# Editing a minibinder against a Dokdonia TonB C-terminal domain-containing protein

An arginine on one of the target's β-strands lay amid five side chains of the starting binder, which met it with salt bridges, a hydrogen bond and packing. The target was a TonB C-terminal domain-containing protein from Dokdonia, and the binder was an 89-residue, largely helical minibinder. All structures and binding changes here came from a prediction model, not from measurement.

Target sequence: MRYLLLSLVCACTFFSQSAHGQTKKDISFTIVDTPPRYPGCKGANSNFLKECFRNKVESLIANNFNFKQFEALLPKGNHRVFVQLRILEDGTYDQLSARTPYKSVEKETLNVLSKLPRFEGAMHNDKPRNALFATAFTVVVNEGITATEDDKN

Starting binder: MKEKLKEEMRSFLSGDERPSADGIVHYLLSLVKEASNGDKEKGFKIIEDILKELLEEFEEKGKKEQVEEAKELLEILKAIRKMSKRFKI

Predicted complex (target, then binder):
């Protein structure tokens, strides 16, 4: 399932990467030859390194995101958070963004992701490239409350 | 519930920074999984219907950027749905 869907993502994003070798366009994390390296991810296998990177980001969130506070802030249920950043050739990043229905979740998400380390940059066709990385995670609220209108995006 | 998912998706489509295609796939799969309740085709149908409703809403309000993003999500959702049927996943 996961790998078939990653193949679909590769097909869909390929059109946006139409210029070959002529420009320094941002490339999708999914289709890049060698993804950015998260510290601690070893080896040279591209697919393994991509999964390792995602796992490390998920672990950073799991270890640093204060999920419990949202029992007092959000309604019961699953609250998806979409995350995107651009990883530069030198392993730094910019354009960090989070999409979520709640300002409190957005604030907490950006705060947690500000703790991301410096990466090693991506390579495509043996050249350094900027890579666009995106992922999603869920804040699960078991009891919850009624959220205020001020917190809603 | 469909209305909860629709409100979440309306908020998503009103965000800044255009999402990448691989991010859209991850997002849509999470939505379909929640909407499916054990029936994947039902989940795809629900999310597709929501996107069509939001697309119409954004068109009526003249929100051009949200229209283009909603169209992209719908195209990617349809592609995922076709792949899911072909491979029985």
């Amino acid at each position: 399932m996961r790998y078939l869907l990653l193949s679909l993502v590769c097909a869909c994003t390929f059109f946006s990467q139409s210029a070959h070798g002529q420009t320094k366009k941002d490339i999708s994390f999914t289709i890049v030859d060698t993804p950015p390296r998260y510290p601690g991810c070893k080896g040279a296998n591209s697919n393994f390194l991509k999964e390792c990177f995602r796992n490390k980001v998920e672990s950073l969130i799991a270890n640093n995101f204060n999920f419990k506070q949202f029992e007092a802030l959000l309604p019961k249920g699953n609250h998806r958070v979409f995350v995107q950043l651009r990883i530069l050739e030198d392993g730094t990043y910019d354009q960090l963004s989070a999409r979520t229905p709640y300002k409190s979740v957005e604030k907490e998400t950006l705060n947690v992701l500000s703790k991301l380390p410096r990466f090693e940059g991506a390579m495509h066709n043996d050249k350094p490239r900027n890579a666009l990385f995106a992922t999603a995670f869920t804040v699960v609220v078991n009891e919850g409350i009624t959220a205020t209108e001020d917190d809603k995006n | 519930m469909k209305e909860k998912l629709k409100e979440e998706m309306r908020s998503f489509l009103s965000g800044d920074e255009r999402p990448s295609a691989d991010g859209i796939v991850h997002y849509l799969l999470s939505l379909v999984k929640e909407a499916s309740n054990g029936d994947k085709e039902k989940g795809f149908k629900i999310i597709e219907d929501i996107l069509k409703e939001l697309l119409e809403e954004f068109e009526e309000k003249g929100k051009k950027e949200q229209v283009e993003e909603a169209k992209e999500l719908l195209e990617i959702l349809k592609a995922i749905r076709k792949m899911s049927k072909r491979f029985k996943i």

That arginine was the target's Arg80. Each mutant carried edits to the binder and was compared with the current lead, initially the starting design.

## Arg18Met, Ala21Lys, Glu34Trp and Glu69Ile

In the binder's loop, Arg18 made a backbone hydrogen bond to target Gln84, and Ala21 grazed target Val9. The helical Glu34 and Glu69 formed salt bridges with target Arg80 and Arg99, respectively.

Predicted binding was far weaker, and the model could not place the mutant confidently. Losing two acidic partners for the target's arginines may have contributed, but no edit was tested alone.

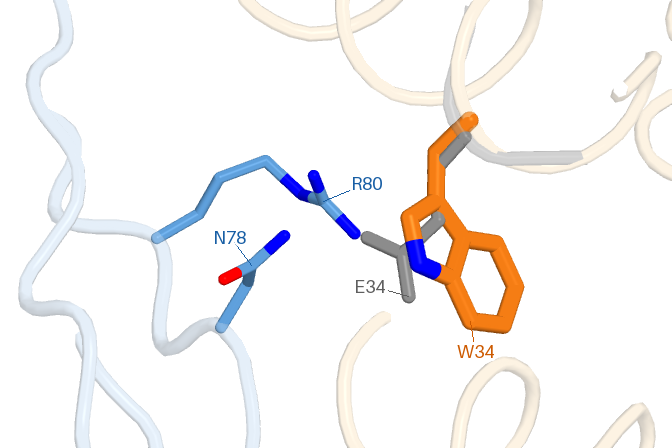
Glu34Trp overlaid on the earlier pose near target Asn78 and Arg80, with the old side chain gray, the new one orange and target residues blue. In every panel, a dashed line is a polar contact in that particular model; the description keeps to bonds found in a majority of the models.

## Pro19Leu

The binder's loop residue Pro19 packed against target Phe82 and Arg99.

This edit made predicted binding much weaker. Leucine touched the same two residues, so the contacts did not explain the drop. Its bulkier, more flexible side chain may have fitted poorly among these particular binder neighbors.

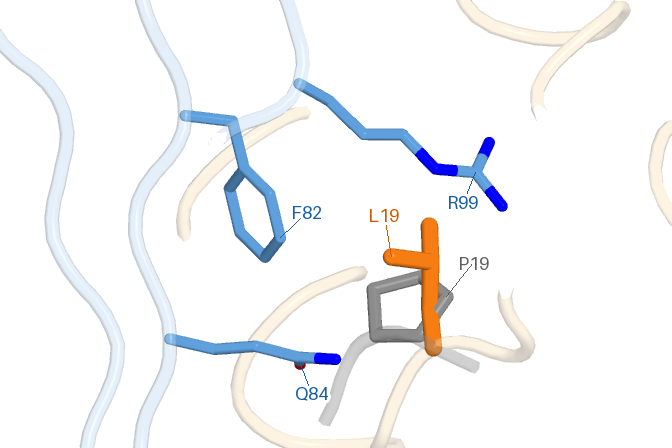
Pro19Leu beside target Phe82, Gln84 and Arg99.

## Ser11Val

Ser11, in the binder's first helix, rested against target Pro101.

Predicted binding was essentially unchanged, and the edit was not kept. Valine made the same contact, suggesting that either small, uncharged side chain could sit against the proline ring.

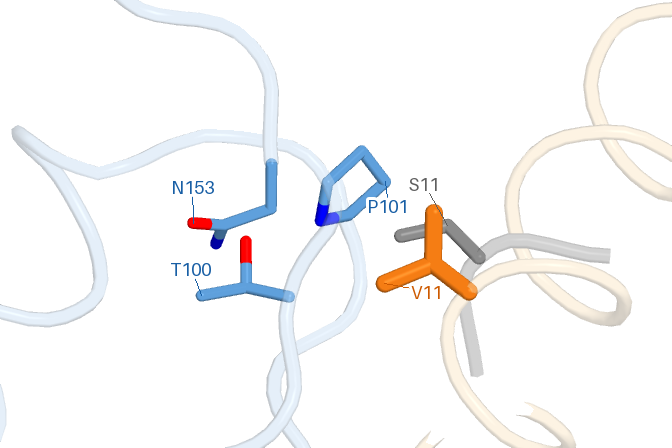
Ser11Val near target Thr100, Pro101 and Asn153.

## Leu31Met

Leu31, in the binder's second helix, packed against target Arg80.

With methionine, predicted binding was far stronger, and this mutant became the current lead. Met31 still lay against Arg80, but other contacts changed. Binder Glu8 gained a hydrogen bond to the Arg80 backbone, while binder Ser11 and Glu17 gained packing with target Thr100 and Gln95, respectively. Binder Phe12 stopped packing against target Arg99, and binder Pro19 drew away from target Phe82 and Arg99.

An arginine's hydrocarbon stem offers a nonpolar surface. Unbranched methionine may have followed it more easily than leucine, letting the rest of the interface settle.

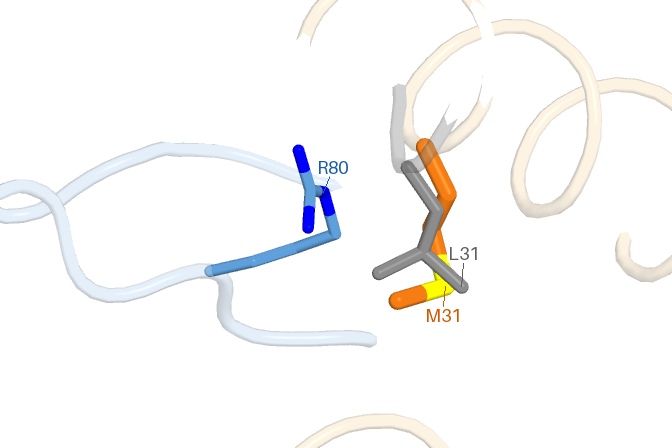
Leu31Met beside target Arg80.

## Ala21Asp, Asp22Glu, Ile24Val and His26Phe

Binder Ala21 brushed target Val9, Cys12 and Thr13. Its loop neighbor Asp22 packed against target Val9 and Thr30, hydrogen-bonded to Thr30 and formed a salt bridge with target Arg54. In the second helix, Ile24 had no consistent target contact, and His26 touched target Leu5.

The mutant's predicted binding was far weaker, with no reliable pose. Glutamate preserved the charge at position 22, but its extra length may have misplaced the carboxylate. The other edits could equally have been responsible.

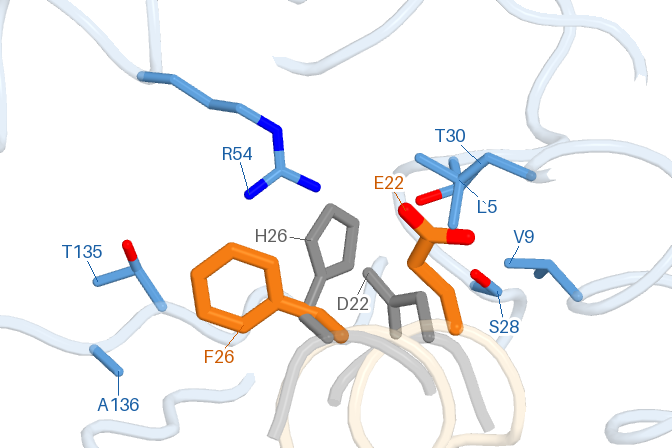
Asp22Glu and His26Phe overlaid on the earlier pose near target Leu5, Val9, Ser28, Thr30 and Arg54.

## Ser11Asp, Ser20Thr, Asp22Tyr and Met83His

Binder Ser11 lay against target Thr100 and Pro101. Ser20 hydrogen-bonded to target Gln84 through both backbone and side chain, and touched target Leu132. Asp22 engaged target Val9, Thr30 and Arg54, while Met83, in the fourth helix, packed against target Leu4 and Leu8.

Much weaker predicted binding followed, and the complex had no confident arrangement. A charge beside the target's proline and a bulky ring replacing Asp22 were plausible but unseparated causes.

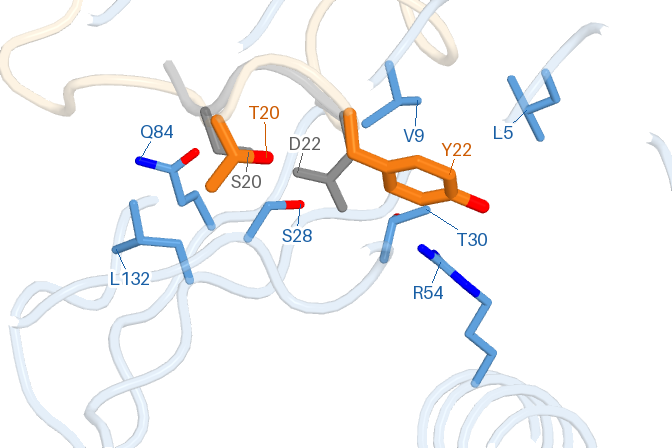
Asp22Tyr and Ser20Thr overlaid on the earlier pose near target Ser28, Thr30, Arg54, Gln84 and Leu132.

## Ser11Asp, Pro19Leu, Glu68Arg and Ile76Glu

Binder Ser11 touched target Thr100 and Pro101, and Pro19 only skimmed target Phe82, Gln84 and Arg99. In the fourth helix, Glu68 had no lasting target contact, while Ile76 packed against target Cys12.

Predicted binding came out far weaker, without a dependable pose. Two edits put acids at packing positions, where shedding water is costly, but Pro19Leu alone might have accounted for the loss.

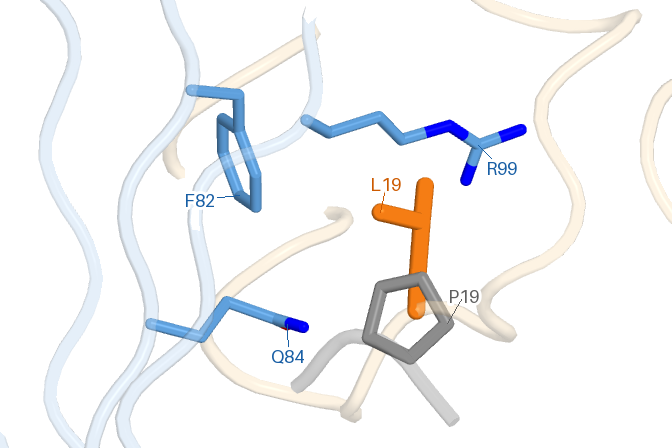
Pro19Leu with target Phe82, Gln84 and Arg99.

## Pro19Leu alongside Met31

This time Pro19Leu was the only edit to the current lead, where the proline lightly touched target Phe82, Gln84 and Arg99.

Again predicted binding was far weaker, and no confident pose emerged. Met31 had evidently not made leucine acceptable in this loop.

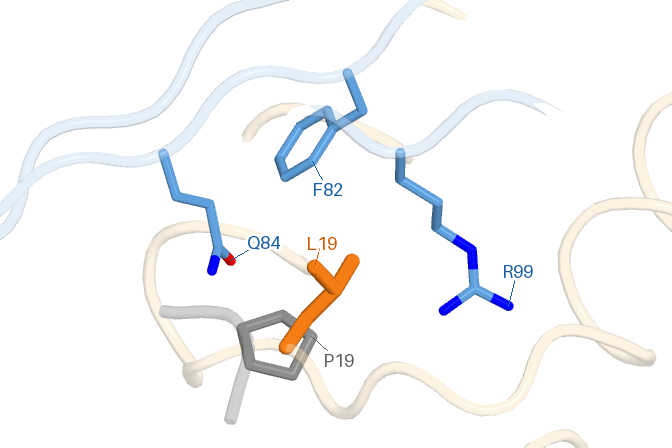
Pro19Leu near target Phe82, Gln84 and Arg99.

## Pro19Leu, Ser20Asn, Tyr27Phe and Met31Leu

Binder Pro19 skimmed target Phe82, Gln84 and Arg99, and Ser20 engaged target Gln84 and Leu132. In the second helix, Tyr27 packed against target Arg80 and Phe82, and Met31 against Arg80.

Together the edits gave far weaker predicted binding and an uncertain placement. The mutant undid the helpful methionine and included a leucine already harmful on its own, so it revealed little about Ser20Asn or Tyr27Phe.

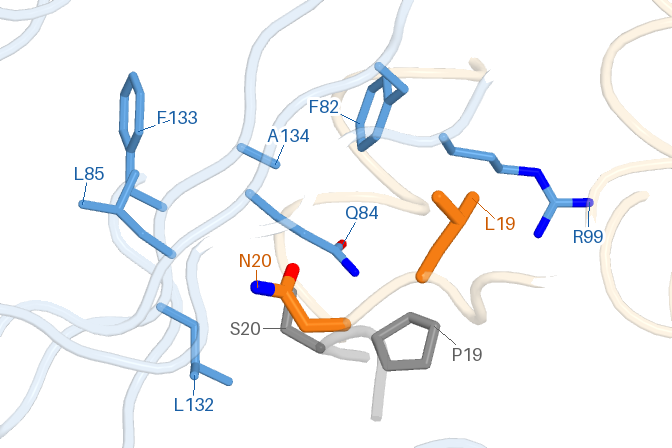
Ser20Asn and Pro19Leu near target Phe82, Gln84, Arg99 and Leu132.

## Glu8Gln

From the binder's first helix, Glu8 formed a salt bridge with target Arg80, hydrogen-bonded to its backbone, and packed against it and target Pro101.

Predicted binding became far weaker, leaving no trustworthy pose. Glutamine has nearly the shape of glutamate but is neutral, so the negative charge facing Arg80 was probably what mattered.

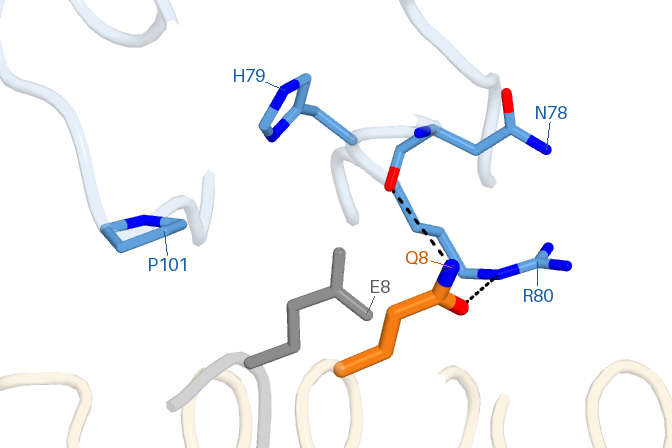
Glu8Gln near target Asn78, His79, Arg80 and Pro101.

## Ile89Gln

Ile89, the binder's last residue, packed against target Leu4.

Predicted binding hardly moved, and the current lead stayed. Gln89 found no steady partner. Binder Pro19 regained packing with target Phe82, while binder Ser30 lost its backbone hydrogen bond to target Arg80. The terminal hydrophobic contact appeared dispensable.

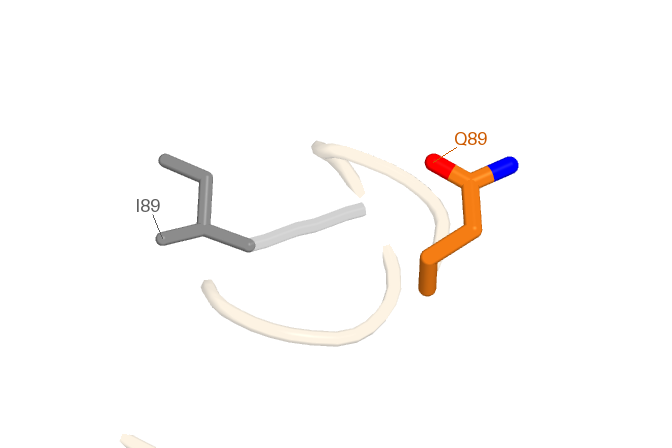
Ile89Gln, with the old binder overlaid on the new pose and no target residue near enough to draw.

## Ser30Tyr

Ser30, in the binder's second helix, hydrogen-bonded to target Arg80 through both backbone and side chain.

Tyrosine left predicted binding much weaker and the pose unresolved. Although it also carries a hydroxyl, its ring holds that group much farther out and probably crowded the arginine.

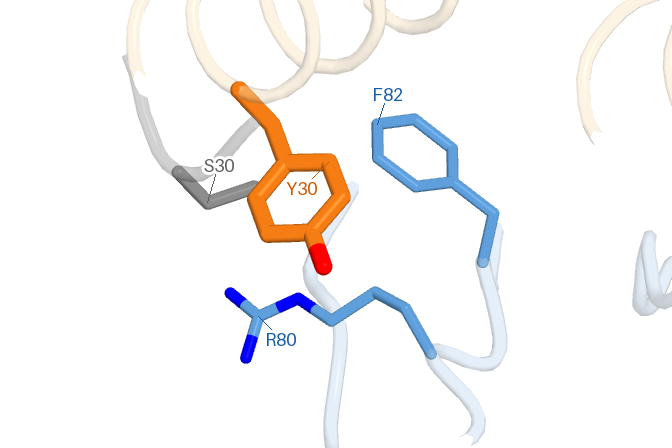
Ser30Tyr beside target Arg80 and Phe82.

## Lys4His

Lys4, early in the binder's first helix, hydrogen-bonded to the backbone of target Asn78 and sat near the like charge of target Arg80.

Predicted binding was weaker, and the edit was dropped. His4 kept the hydrogen bond and relieved the charge opposition. Binder Pro19 gained packing with target Arg99, and binder Asp22 a hydrogen bond to target Ser28. Binder Ser30 lost its backbone bond to Arg80, but that had been harmless with Ile89Gln, so the contacts offered no clear explanation.

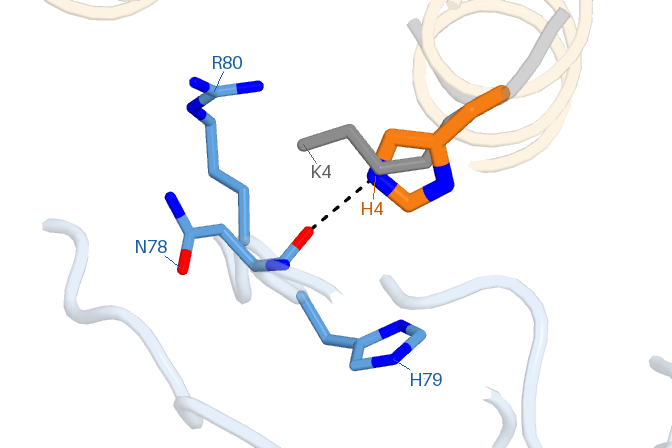
Lys4His near target Asn78, His79 and Arg80.

## Glu7Asp, Phe12Leu, Arg18Lys and Pro19Leu

In the binder's first helix, Glu7 touched target Pro101, while Phe12 packed against target Phe82 and made a backbone hydrogen bond to target Arg99. In the loop, the Arg18 backbone bonded to target Gln84, and Pro19 skimmed target Phe82, Gln84 and Arg99.

This combination gave stronger predicted binding and became the current lead. The pose shifted. Asp7 kept its packing and added a salt bridge with target Lys152, while Leu12 and Lys18 preserved their predecessors' contacts. Leu19 and binder Ile24 now packed against Phe82. Binder Glu17 and Asp22 gained hydrogen bonds to target Ser97 and Ser28, respectively, and binder Ser20 lost its side-chain bond to Gln84.

Shrinking residue 12 may have made room for Leu19, although this mutant could not assign credit to any one edit.

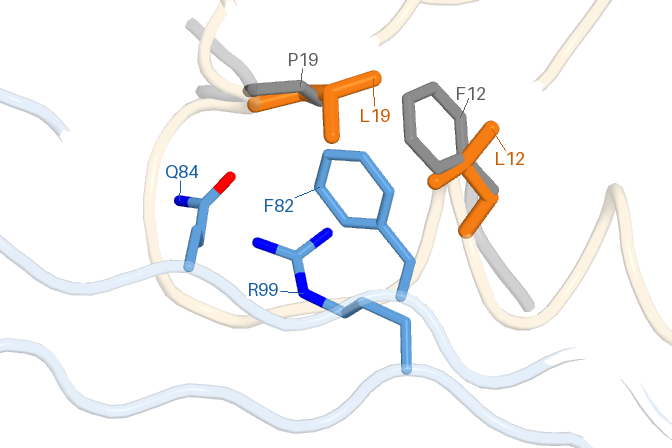
Phe12Leu and Pro19Leu beside target Phe82, Gln84 and Arg99.

## Glu34Asp

Glu34, in the binder's second helix, packed against target Arg80 and formed a salt bridge with it.

Predicted binding stayed about level, so Glu34 was retained. Aspartate kept the salt bridge but not the packing, and binder Glu17 lost its hydrogen bond to target Ser97. Side-chain length seemed to matter little while the charge remained.

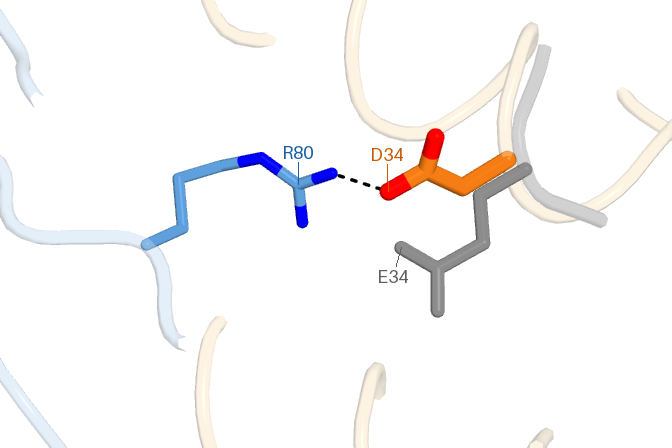
Glu34Asp beside target Arg80.

## Leu12Phe

Binder Leu12 packed against target Phe82, and its backbone hydrogen-bonded to target Arg99.

Restoring phenylalanine made predicted binding far weaker, with no confident pose, so the current lead depended on Leu12. Phe12 had been compatible with Pro19, yet every mutant pairing it with Leu19 had much weaker predicted binding. The two larger side chains probably competed for space around Phe82.

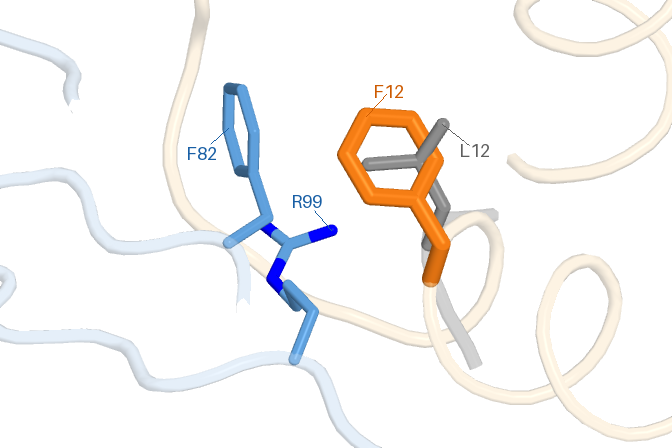
Leu12Phe overlaid on the earlier pose near target Phe82 and Arg99.

## The final design

The best design carried Leu31Met together with Glu7Asp, Phe12Leu, Arg18Lys and Pro19Leu. Its interface was modelled confidently, and its predicted binding was far stronger than that of the start.

Final binder: MKEKLKDEMRSLLSGDEKLSADGIVHYLLSMVKEASNGDKEKGFKIIEDILKELLEEFEEKGKKEQVEEAKELLEILKAIRKMSKRFKI

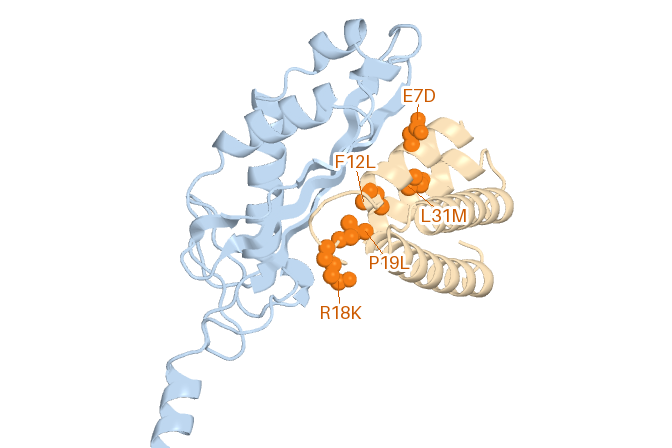
The final complex, with the target pale blue, the binder pale orange and the side chains that differ from the start as orange spheres.

## What the predictions favored

Target Arg80 called for a varied set of binder partners: an acid at position 8, a small hydrogen-bonding serine at 30, methionine rather than leucine at 31, and either acid at 34. Nearby, lysine at 4 was preferred to histidine.

Target Phe82 was covered by binder Leu12, Leu19, Ile24 and Tyr27, with positions 12 and 19 best chosen as a pair. The binder's backbone supplied hydrogen bonds to target Gln84 and Arg99. Binder Asp7 and Asp22 reached target Lys152 and Thr30, respectively, though neither was tested alone. Serine or valine suited position 11 against target Pro101, and the binder's terminus did not need to be hydrophobic.

The clearest things to avoid in the binder were neutralizing Glu8, placing a bulky ring at position 30, and combining Phe12 with Leu19.